Editing a nanobody against an SMI1/KNR4 family protein from Roseibium

A glutamate on a target loop, next to a histidine, is the landmark of this site, with aromatic and aliphatic side chains on the strands nearby. The target is an SMI1/KNR4 family protein from Roseibium, possibly just one domain of it, and the binder is a nanobody. All structures and binding changes here come from computation, not bench measurements.

Target sequence: MVSIKRWSKEASASKIEEFQQKIGAELPADYVDFLATYNGASFPLDAGFEDEVNEASWPVMMLYHISNTEADLTDDKYTGRFMGWNVLNNTEEMRGQFHLPNGYLCIGRAHEHALIILEISSGALYYFVEQEIENVEDFKEKMVLMANSFSKYWGGLVDEYPIY

Starting nanobody: QVQLVESGGGLVQAGGSLRLSCAASGSTYDVDIMGWYRQAPGKQRELVATIIIDGFTEYADSVKGRFTISRDNAKNTVYLQMNSLKPEDTAVYYCRHTVITNKKYYSYWGQGTQVTVSS

Predicted structure:
Amino acid sequence: MVSIKRWSKEASASKIEEFQQKIGAELPADYVDFLATYNGASFPLDAGFEDEVNEASWPVMMLYHISNTEADLTDDKYTGRFMGWNVLNNTEEMRGQFHLPNGYLCIGRAHEHALIILEISSGALYYFVEQEIENVEDFKEKMVLMANSFSKYWGGLVDEYPIY
Amino acid sequence: QVQLVESGGGLVQAGGSLRLSCAASGSTYDVDIMGWYRQAPGKQRELVATIIIDGFTEYADSVKGRFTISRDNAKNTVYLQMNSLKPEDTAVYYCRHTVITNKKYYSYWGQGTQVTVSS
């Protein structure tokens, strides 16, 4: 199990339903389990997803929360920064800045300007490095598939990813 | 195998400045990030600053306002201007080159350059 720093109160069933209504879609069940258990997590500097089959590794820094009040956050030294590190705000920023399509969420980030993207319909996770993006087609070409489900991604997180 | 060569380290008194540089050999990549990490004795390596080829930058909180990262894309060289140096900046500084190509993430490290800030 990867080392996890928690900094947010788990999301209640009603908070998750409210979020799903806001985005107009039902979330993958395994991602819902993450929200209901952690609702935000930070990882060690060298943490990442290891895909041994493809001999690939993908860094991670944190996964975002869906909280909308400071009362849901549990680490006072990070409260102001953590309110900005939520799924909805970061998804909306990516839609404006990088043409993130509907049906995708920005659910986390890695060091070195990278973002972690969930495709709602499939549950697939992608790695995206911030860069100039001209349109939706360009954005989709620049995403790189990491895992076909949140469960596969989550189960493959390690404290020190290998460099292939 | 990409080779990264750091230069510009050395000994400096607190309040002083140093400029590190790192040249990479390489070709065109889908994603191209250069940066600096540091490791003090007995501590974990930490990010100092990164820059993407199109100019996005990231800094550790501990160096914001004092350090500036820049790159010369024609020379494939990254620079770290370190001002107002403090003894806690003493570390080996490593250049890192991160690329994505053929749908895979690769990263390469330099051999390191010592920066020592005397009180």
């Amino acid at each position: 199990m990867v080392s996890i720093k928690r900094w947010s109160k788990e999301a209640s069933a009603s908070k998750i339903e409210e979020f799903q209504q806001k985005i107009g879609a039902e979330l993958p069940a395994d991602y819902v389990d993450f929200l209901a258990t952690y609702n935000g997590a930070s990882f060690p500097l060298d943490a990442g997803f290891e895909d041994e089959v493809n001999e690939a590794s993908w860094p991670v820094m944190m996964l975002y929360h869906i909280s909308n009040t400071e009362a849901d956050l549990t680490d006072d030294k990070y409260t102001g920064r953590f309110m900005g590190w939520n799924v909805l705000n970061n998804t909306e920023e990516m839609r404006g800045q990088f043409h993130l399509p509907n049906g995708y969420l920005c659910i986390g980030r890695a060091h070195e300007h990278a973002l972690i993207i969930l495709e709602i319909s499939s549950g697939a996770l992608y790695y995206f490095v911030e860069q100039e993006i001209e349109n939706v087609e360009d954005f989709k070409e620049k995403m790189v598939l990491m895992a076909n489900s949140f469960s596969k991604y989550w189960g493959g997180l390690v404290d020190e990813y290998p460099i292939y | 195998q990409v080779q990264l060569v750091e230069s510009g380290g050395g000994l400096v008194q607190a309040g002083g400045s140093l400029r590190l540089s790192c040249a990479a050999s390489g070709s065109t990549y889908d994603v191209d990030i250069m940066g600096w990490y540091r490791q003090a004795p007995g501590k974990q390596r930490e990010l100092v600053a990164t820059i993407i080829i199109d100019g996005f930058t990231e800094y550790a909180d501990s160096v914001k306002g004092r350090f500036t990262i820049s790159r010369d894309n024609a020379k494939n060289t990254v620079y770290l201007q370190m001002n107002s140096l403090k003894p806690e900046d003493t570390a080996v500084y490593y250049c890192r080159h991160t690329v994505i190509t053929n749908k895979k993430y690769y990263s390469y490290w330099g051999q390191g350059t010592q920066v020592t800030v005397s009180s």

Numbering is sequential along each chain, with no antibody scheme. In the starting model, the binder's Tyr37 and Thr98 hydrogen bond to the target's Glu112, and its Arg96 forms a salt bridge with the same residue. Each round edits the incumbent, the best design so far, and is judged against it.

1. I33N, in CDR1, sharply decreases predicted affinity. The binder's Ile33 rests against the target's Glu112, whereas the Asn variant has no reliable docked arrangement. A likely cost is the loss of a branched, nonpolar surface that fits beside the glutamate. The starting design stays.

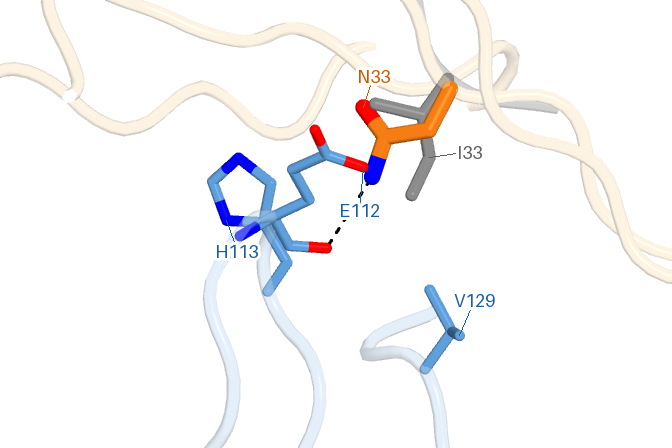
I33N near the target's Glu112, His113 and Val129, with the old side chain gray, the new one orange and target residues blue. Each close-up shows one of several predicted models, with close polar atoms joined by dashes; a bond that most other predictions lack is treated as absent in the text.

2. Y105F, in CDR3, leaves predicted affinity essentially unchanged. Tyr105 lies against the target's Trp58, Pro59 and Tyr127, and Phe keeps the first two while trading Tyr127 for Tyr161. The hydroxyl therefore seems dispensable on this largely hydrophobic patch. With no gain, the edit is not kept.

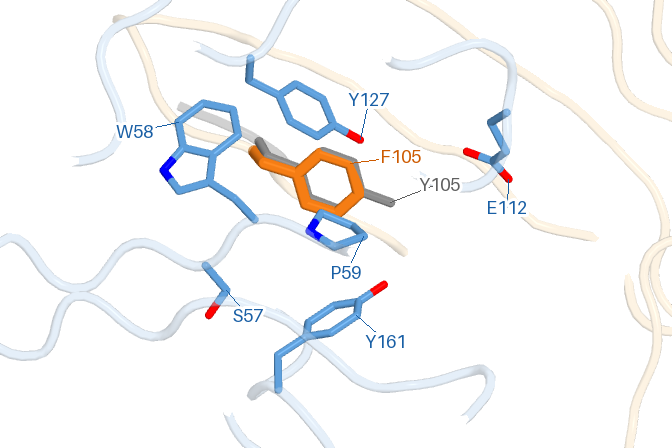
Y105F with the target's Trp58, Pro59, Tyr127 and Tyr161.

3. I100V, also in CDR3, is predicted to destabilize the complex severely. Ile100 touches the target's Tyr127, but with Val the model cannot place the binder with confidence. Val is only one carbon smaller, which suggests that reaching the aromatic ring matters, though the lost contact cannot be inspected directly. Ile stays.

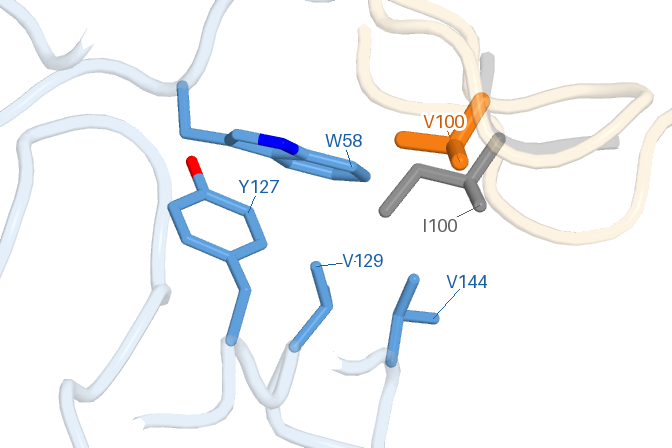
I100V with the target's Trp58, Tyr127, Val129 and Val144.

4. With F56S, in CDR2, predicted affinity decreases. Phe56 leans on the target's Glu130, while the Ser variant's placement is uncertain. A ring can cover the nonpolar stem of a glutamate, and Ser is probably too small and polar to do so. The incumbent is unchanged.

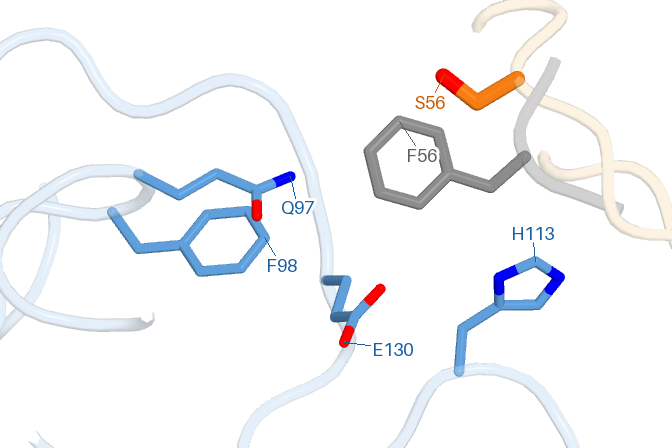
F56S with the target's Gln97, Phe98, His113 and Glu130.

5. Y105S brings a large decrease in predicted affinity. Tyr105 covers the target's Trp58, Pro59 and Tyr127, and no dependable binding geometry emerges with Ser. Read alongside Phe, this suggests that the position needs hydrophobic bulk, for which a hydroxyl is no substitute. The edit is dropped.

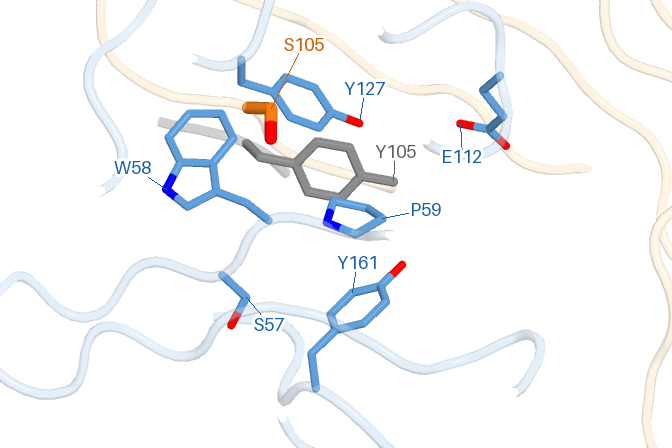
Y105S, overlaid on the earlier design's pose, with the target's Trp58, Pro59, Tyr127 and Tyr161.

6. S107G, in CDR3, is predicted to stabilize the complex. Both Ser and Gly only graze the target's Ile163. Elsewhere, the binder's Phe56 loses contact with the target's Glu130, and its Asp61 loses a salt bridge to the target's Arg81. These contacts do not explain the gain, though Gly may let the loop settle more comfortably. The variant becomes the incumbent.

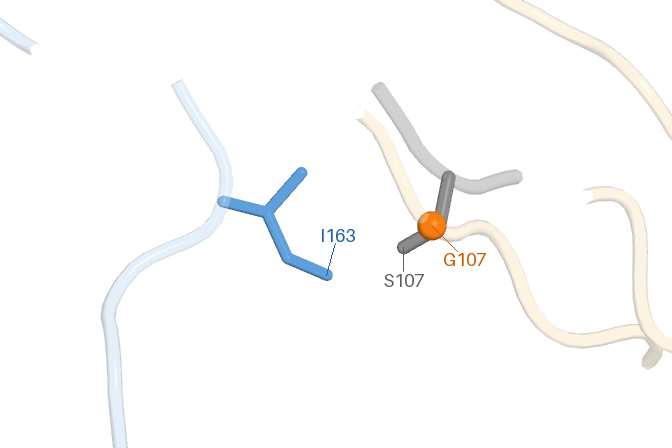
S107G beside the target's Ile163.

7. Predicted affinity increases with I52T, in CDR2. In the incumbent, Ile52 merely brushes the target's Val129 and Glu130, whereas Thr sits against His113. The binder's Ile33 also gains contact with Val129, and its Asp54 meets Gln131 and hydrogen bonds to the backbone of Glu132, although its Glu58 comes away from His113. The smaller, more polar Thr plausibly lets neighboring residues seat better against these target loops. I52T is carried forward with S107G.

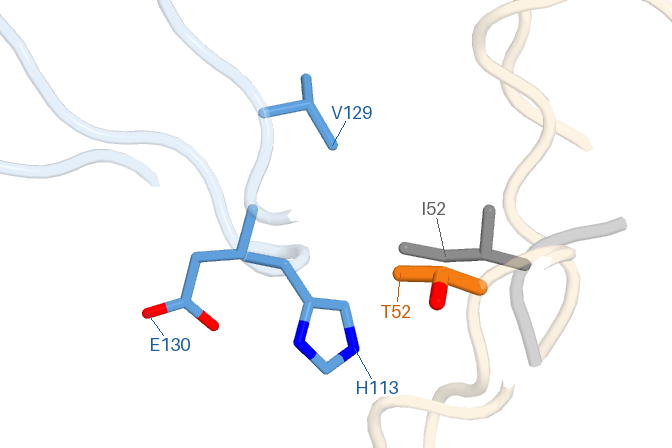
I52T with the target's His113, Val129 and Glu130.

8. I33Y is predicted to destabilize the complex greatly. Ile33 now contacts both Glu112 and Val129 on the target, and the Tyr variant yields no trustworthy pose. The ring may be too large for that space. Since Asn also fares badly, shape seems to count along with polarity. Ile33 remains.

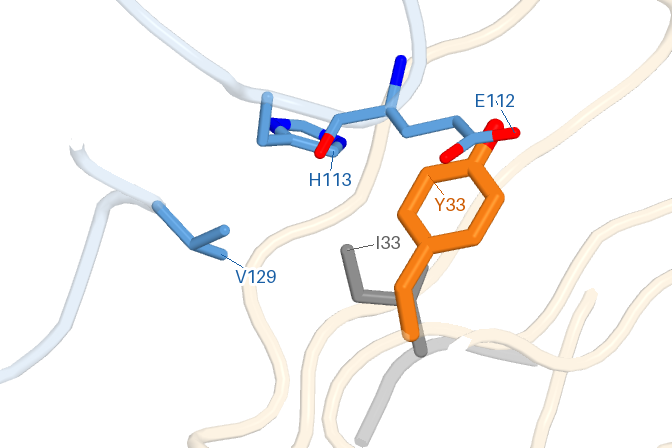
I33Y with the target's Glu112, His113 and Val129.

9. E58K, in CDR2, decreases predicted affinity. The binder's Glu58 has only glancing contact with the target's Glu112 and His113, while Lys ends up close to the target's Arg109. Repulsion between those positive charges is the likely penalty, so an acidic neighbor does not guarantee that a basic residue suits the spot. The incumbent holds.

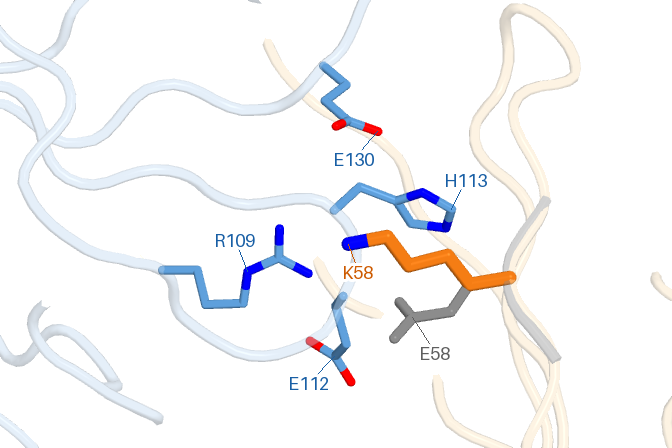
E58K with the target's Arg109, Glu112, His113 and Glu130.

10. Y106L, in CDR3, is predicted to destabilize the complex. Tyr106 lightly touches the target's Tyr164, and Leu makes no lasting contact with the target. The binder's Trp109 picks up Tyr164, and its Glu58 gains a hydrogen bond to the His113 backbone. However, the binder's Arg45 loses a salt bridge to Asp46, and hydrogen bonds disappear from its Arg96 to Tyr161 and from its Lys104 to the Asn54 backbone. Tyr106 may help hold CDR3 in position, and it stays.

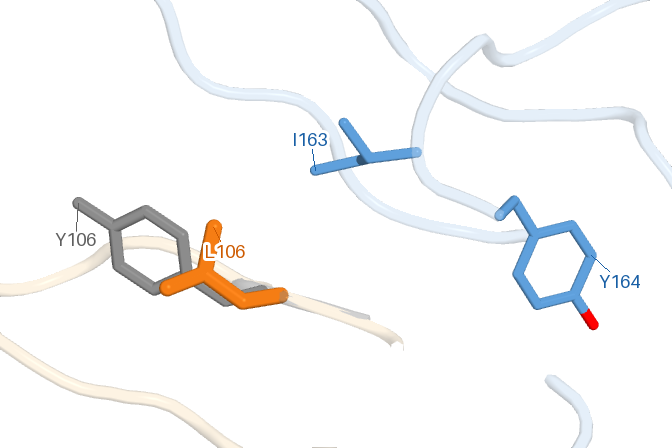
Y106L with the target's Ile163 and Tyr164.

11. With I33R, predicted affinity decreases steeply. Ile33 fits against the target's Glu112 and Val129, but the Arg variant finds no convincing position on the target. Arg could in principle pair with the glutamate, yet the binder's Arg96 already does that. Taken together, Asn, Tyr and Arg point to a snug space suited to a compact hydrophobic residue. Ile is retained.

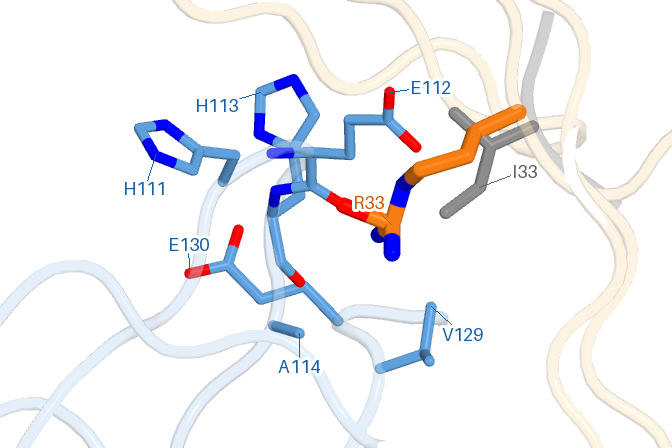
I33R with the target's His111, Glu112, His113, Val129 and Glu130.

12. D54R, in CDR2, is predicted to destabilize the complex by a wide margin. Asp54 nestles against the target's Gln131 and Glu132 and hydrogen bonds to the Glu132 backbone. Arg replaces all this with a salt bridge to Glu132. The binder's Tyr37 and Thr50 gain contacts with Leu45 and Glu112 respectively, but Thr50 loses its hydrogen bond to His113, and the binder's Phe56 leaves Phe98 and Glu130. The new charge pair apparently cannot repay the disturbed fit of CDR2, and Asp stays.

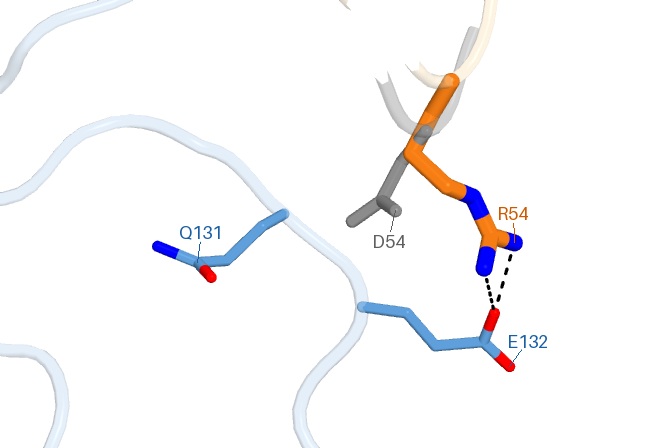
D54R with the target's Gln131 and Glu132.

13. G107L produces a large decrease in predicted affinity. Leu makes real contact with the target's Ile163, which Gly only skims, and the binder's Arg96 gains packing against Glu112. Meanwhile, the binder's Tyr105 loses a hydrogen bond to Glu112 and contact with Tyr161, and its Arg45 parts from the target's Leu45. Added bulk here probably shifts CDR3 out of place, so Gly is kept.

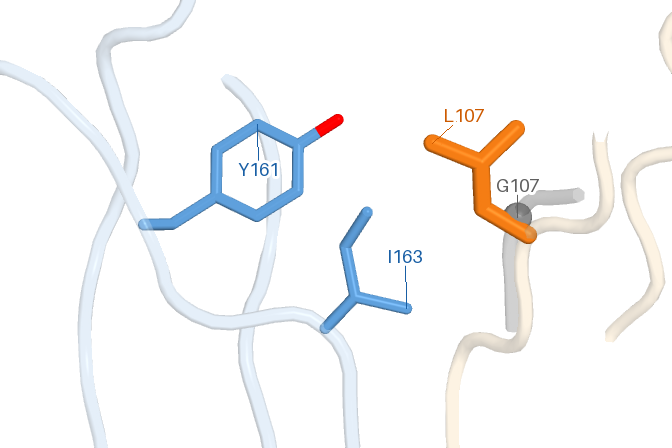
G107L with the target's Tyr161 and Ile163.

14. Y105L increases predicted affinity. In the incumbent, Tyr105 contacts the target's Trp58, Pro59, Tyr127 and Tyr161 and hydrogen bonds to Glu112. Leu keeps only Trp58, Pro59 and Tyr127, so the contacts alone do not account for the gain. Given the earlier results with Phe and Ser, the patch seems to need hydrophobic bulk but not a ring, and a branched side chain may fit it more neatly. Y105L joins the incumbent.

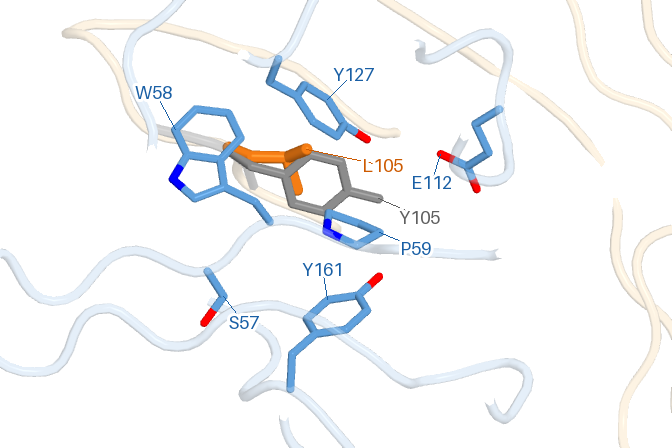
Y105L with the target's Trp58, Pro59, Glu112, Tyr127 and Tyr161.

15. G107P is predicted to destabilize the complex. Gly is at the fringe of the target's Ile163 and Tyr164, and Pro presses on Tyr164. The binder's Arg96 gains packing against Glu112 but loses its hydrogen bond to Tyr161, while its Ile100 comes off Trp58 and its Tyr106 off Tyr164. Since Gly outperforms Ser, Leu and Pro, minimal size or backbone freedom seems more valuable here than direct contact. Gly stays.

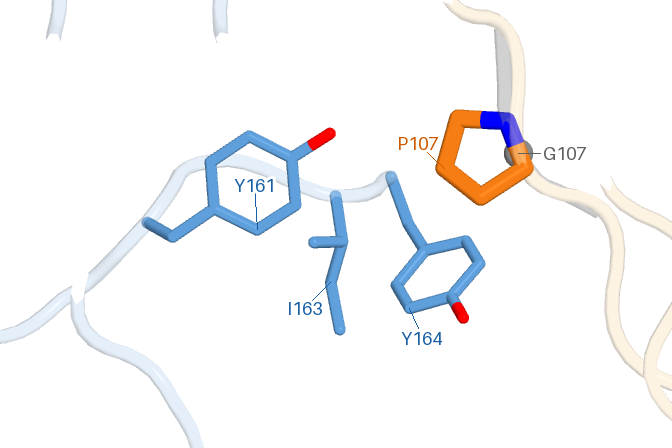
G107P with the target's Tyr161, Ile163 and Tyr164.

The best design overall is I52T+Y105L+S107G. Its interface is modelled with confidence, and its predicted affinity is far higher than that of the starting nanobody.

Final nanobody: QVQLVESGGGLVQAGGSLRLSCAASGSTYDVDIMGWYRQAPGKQRELVATITIDGFTEYADSVKGRFTISRDNAKNTVYLQMNSLKPEDTAVYYCRHTVITNKKLYGYWGQGTQVTVSS

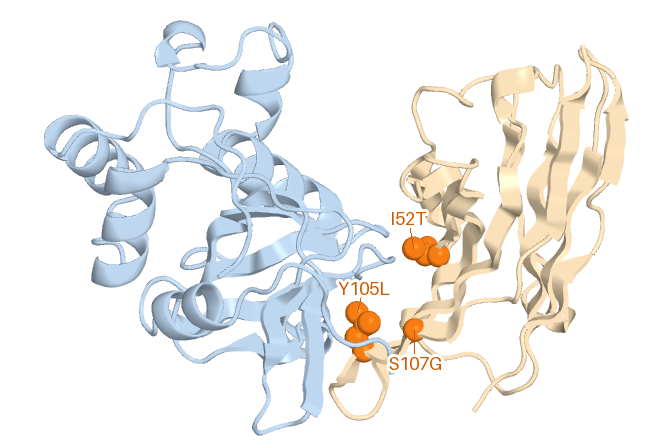
The whole final complex, with the target pale blue, the binder pale orange and the side chains that differ from the start as orange spheres.

For this target, the predictions favor a binder that surrounds Glu112 with polar partners, here Tyr37, Arg96 and Thr98 (none of them edited), and places the compact, hydrophobic Ile33 against Glu112 and Val129. The target's Trp58, Pro59 and Tyr127 patch is best served by aliphatic side chains with enough reach, namely Ile100 and Leu105. In CDR2, the models prefer Thr52 against His113, Asp54 at the Glu132 backbone, the ring of Phe56 over Phe98 and Glu130, and Glu rather than Lys at 58. Near the target's Tyr164, they favor the aromatic Tyr106 followed by Gly107.

The edits to avoid, on these predictions, are polar or oversized residues at binder position 33, shortening 100, Ser at 56 or 105, Leu at 106, and bulk or rigidity at 107. Positive charges at 33, 54 and 58 are all disfavored too, despite the nearby target glutamates. A new salt bridge or hydrophobic contact is not expected to help if it unseats the contacts around it.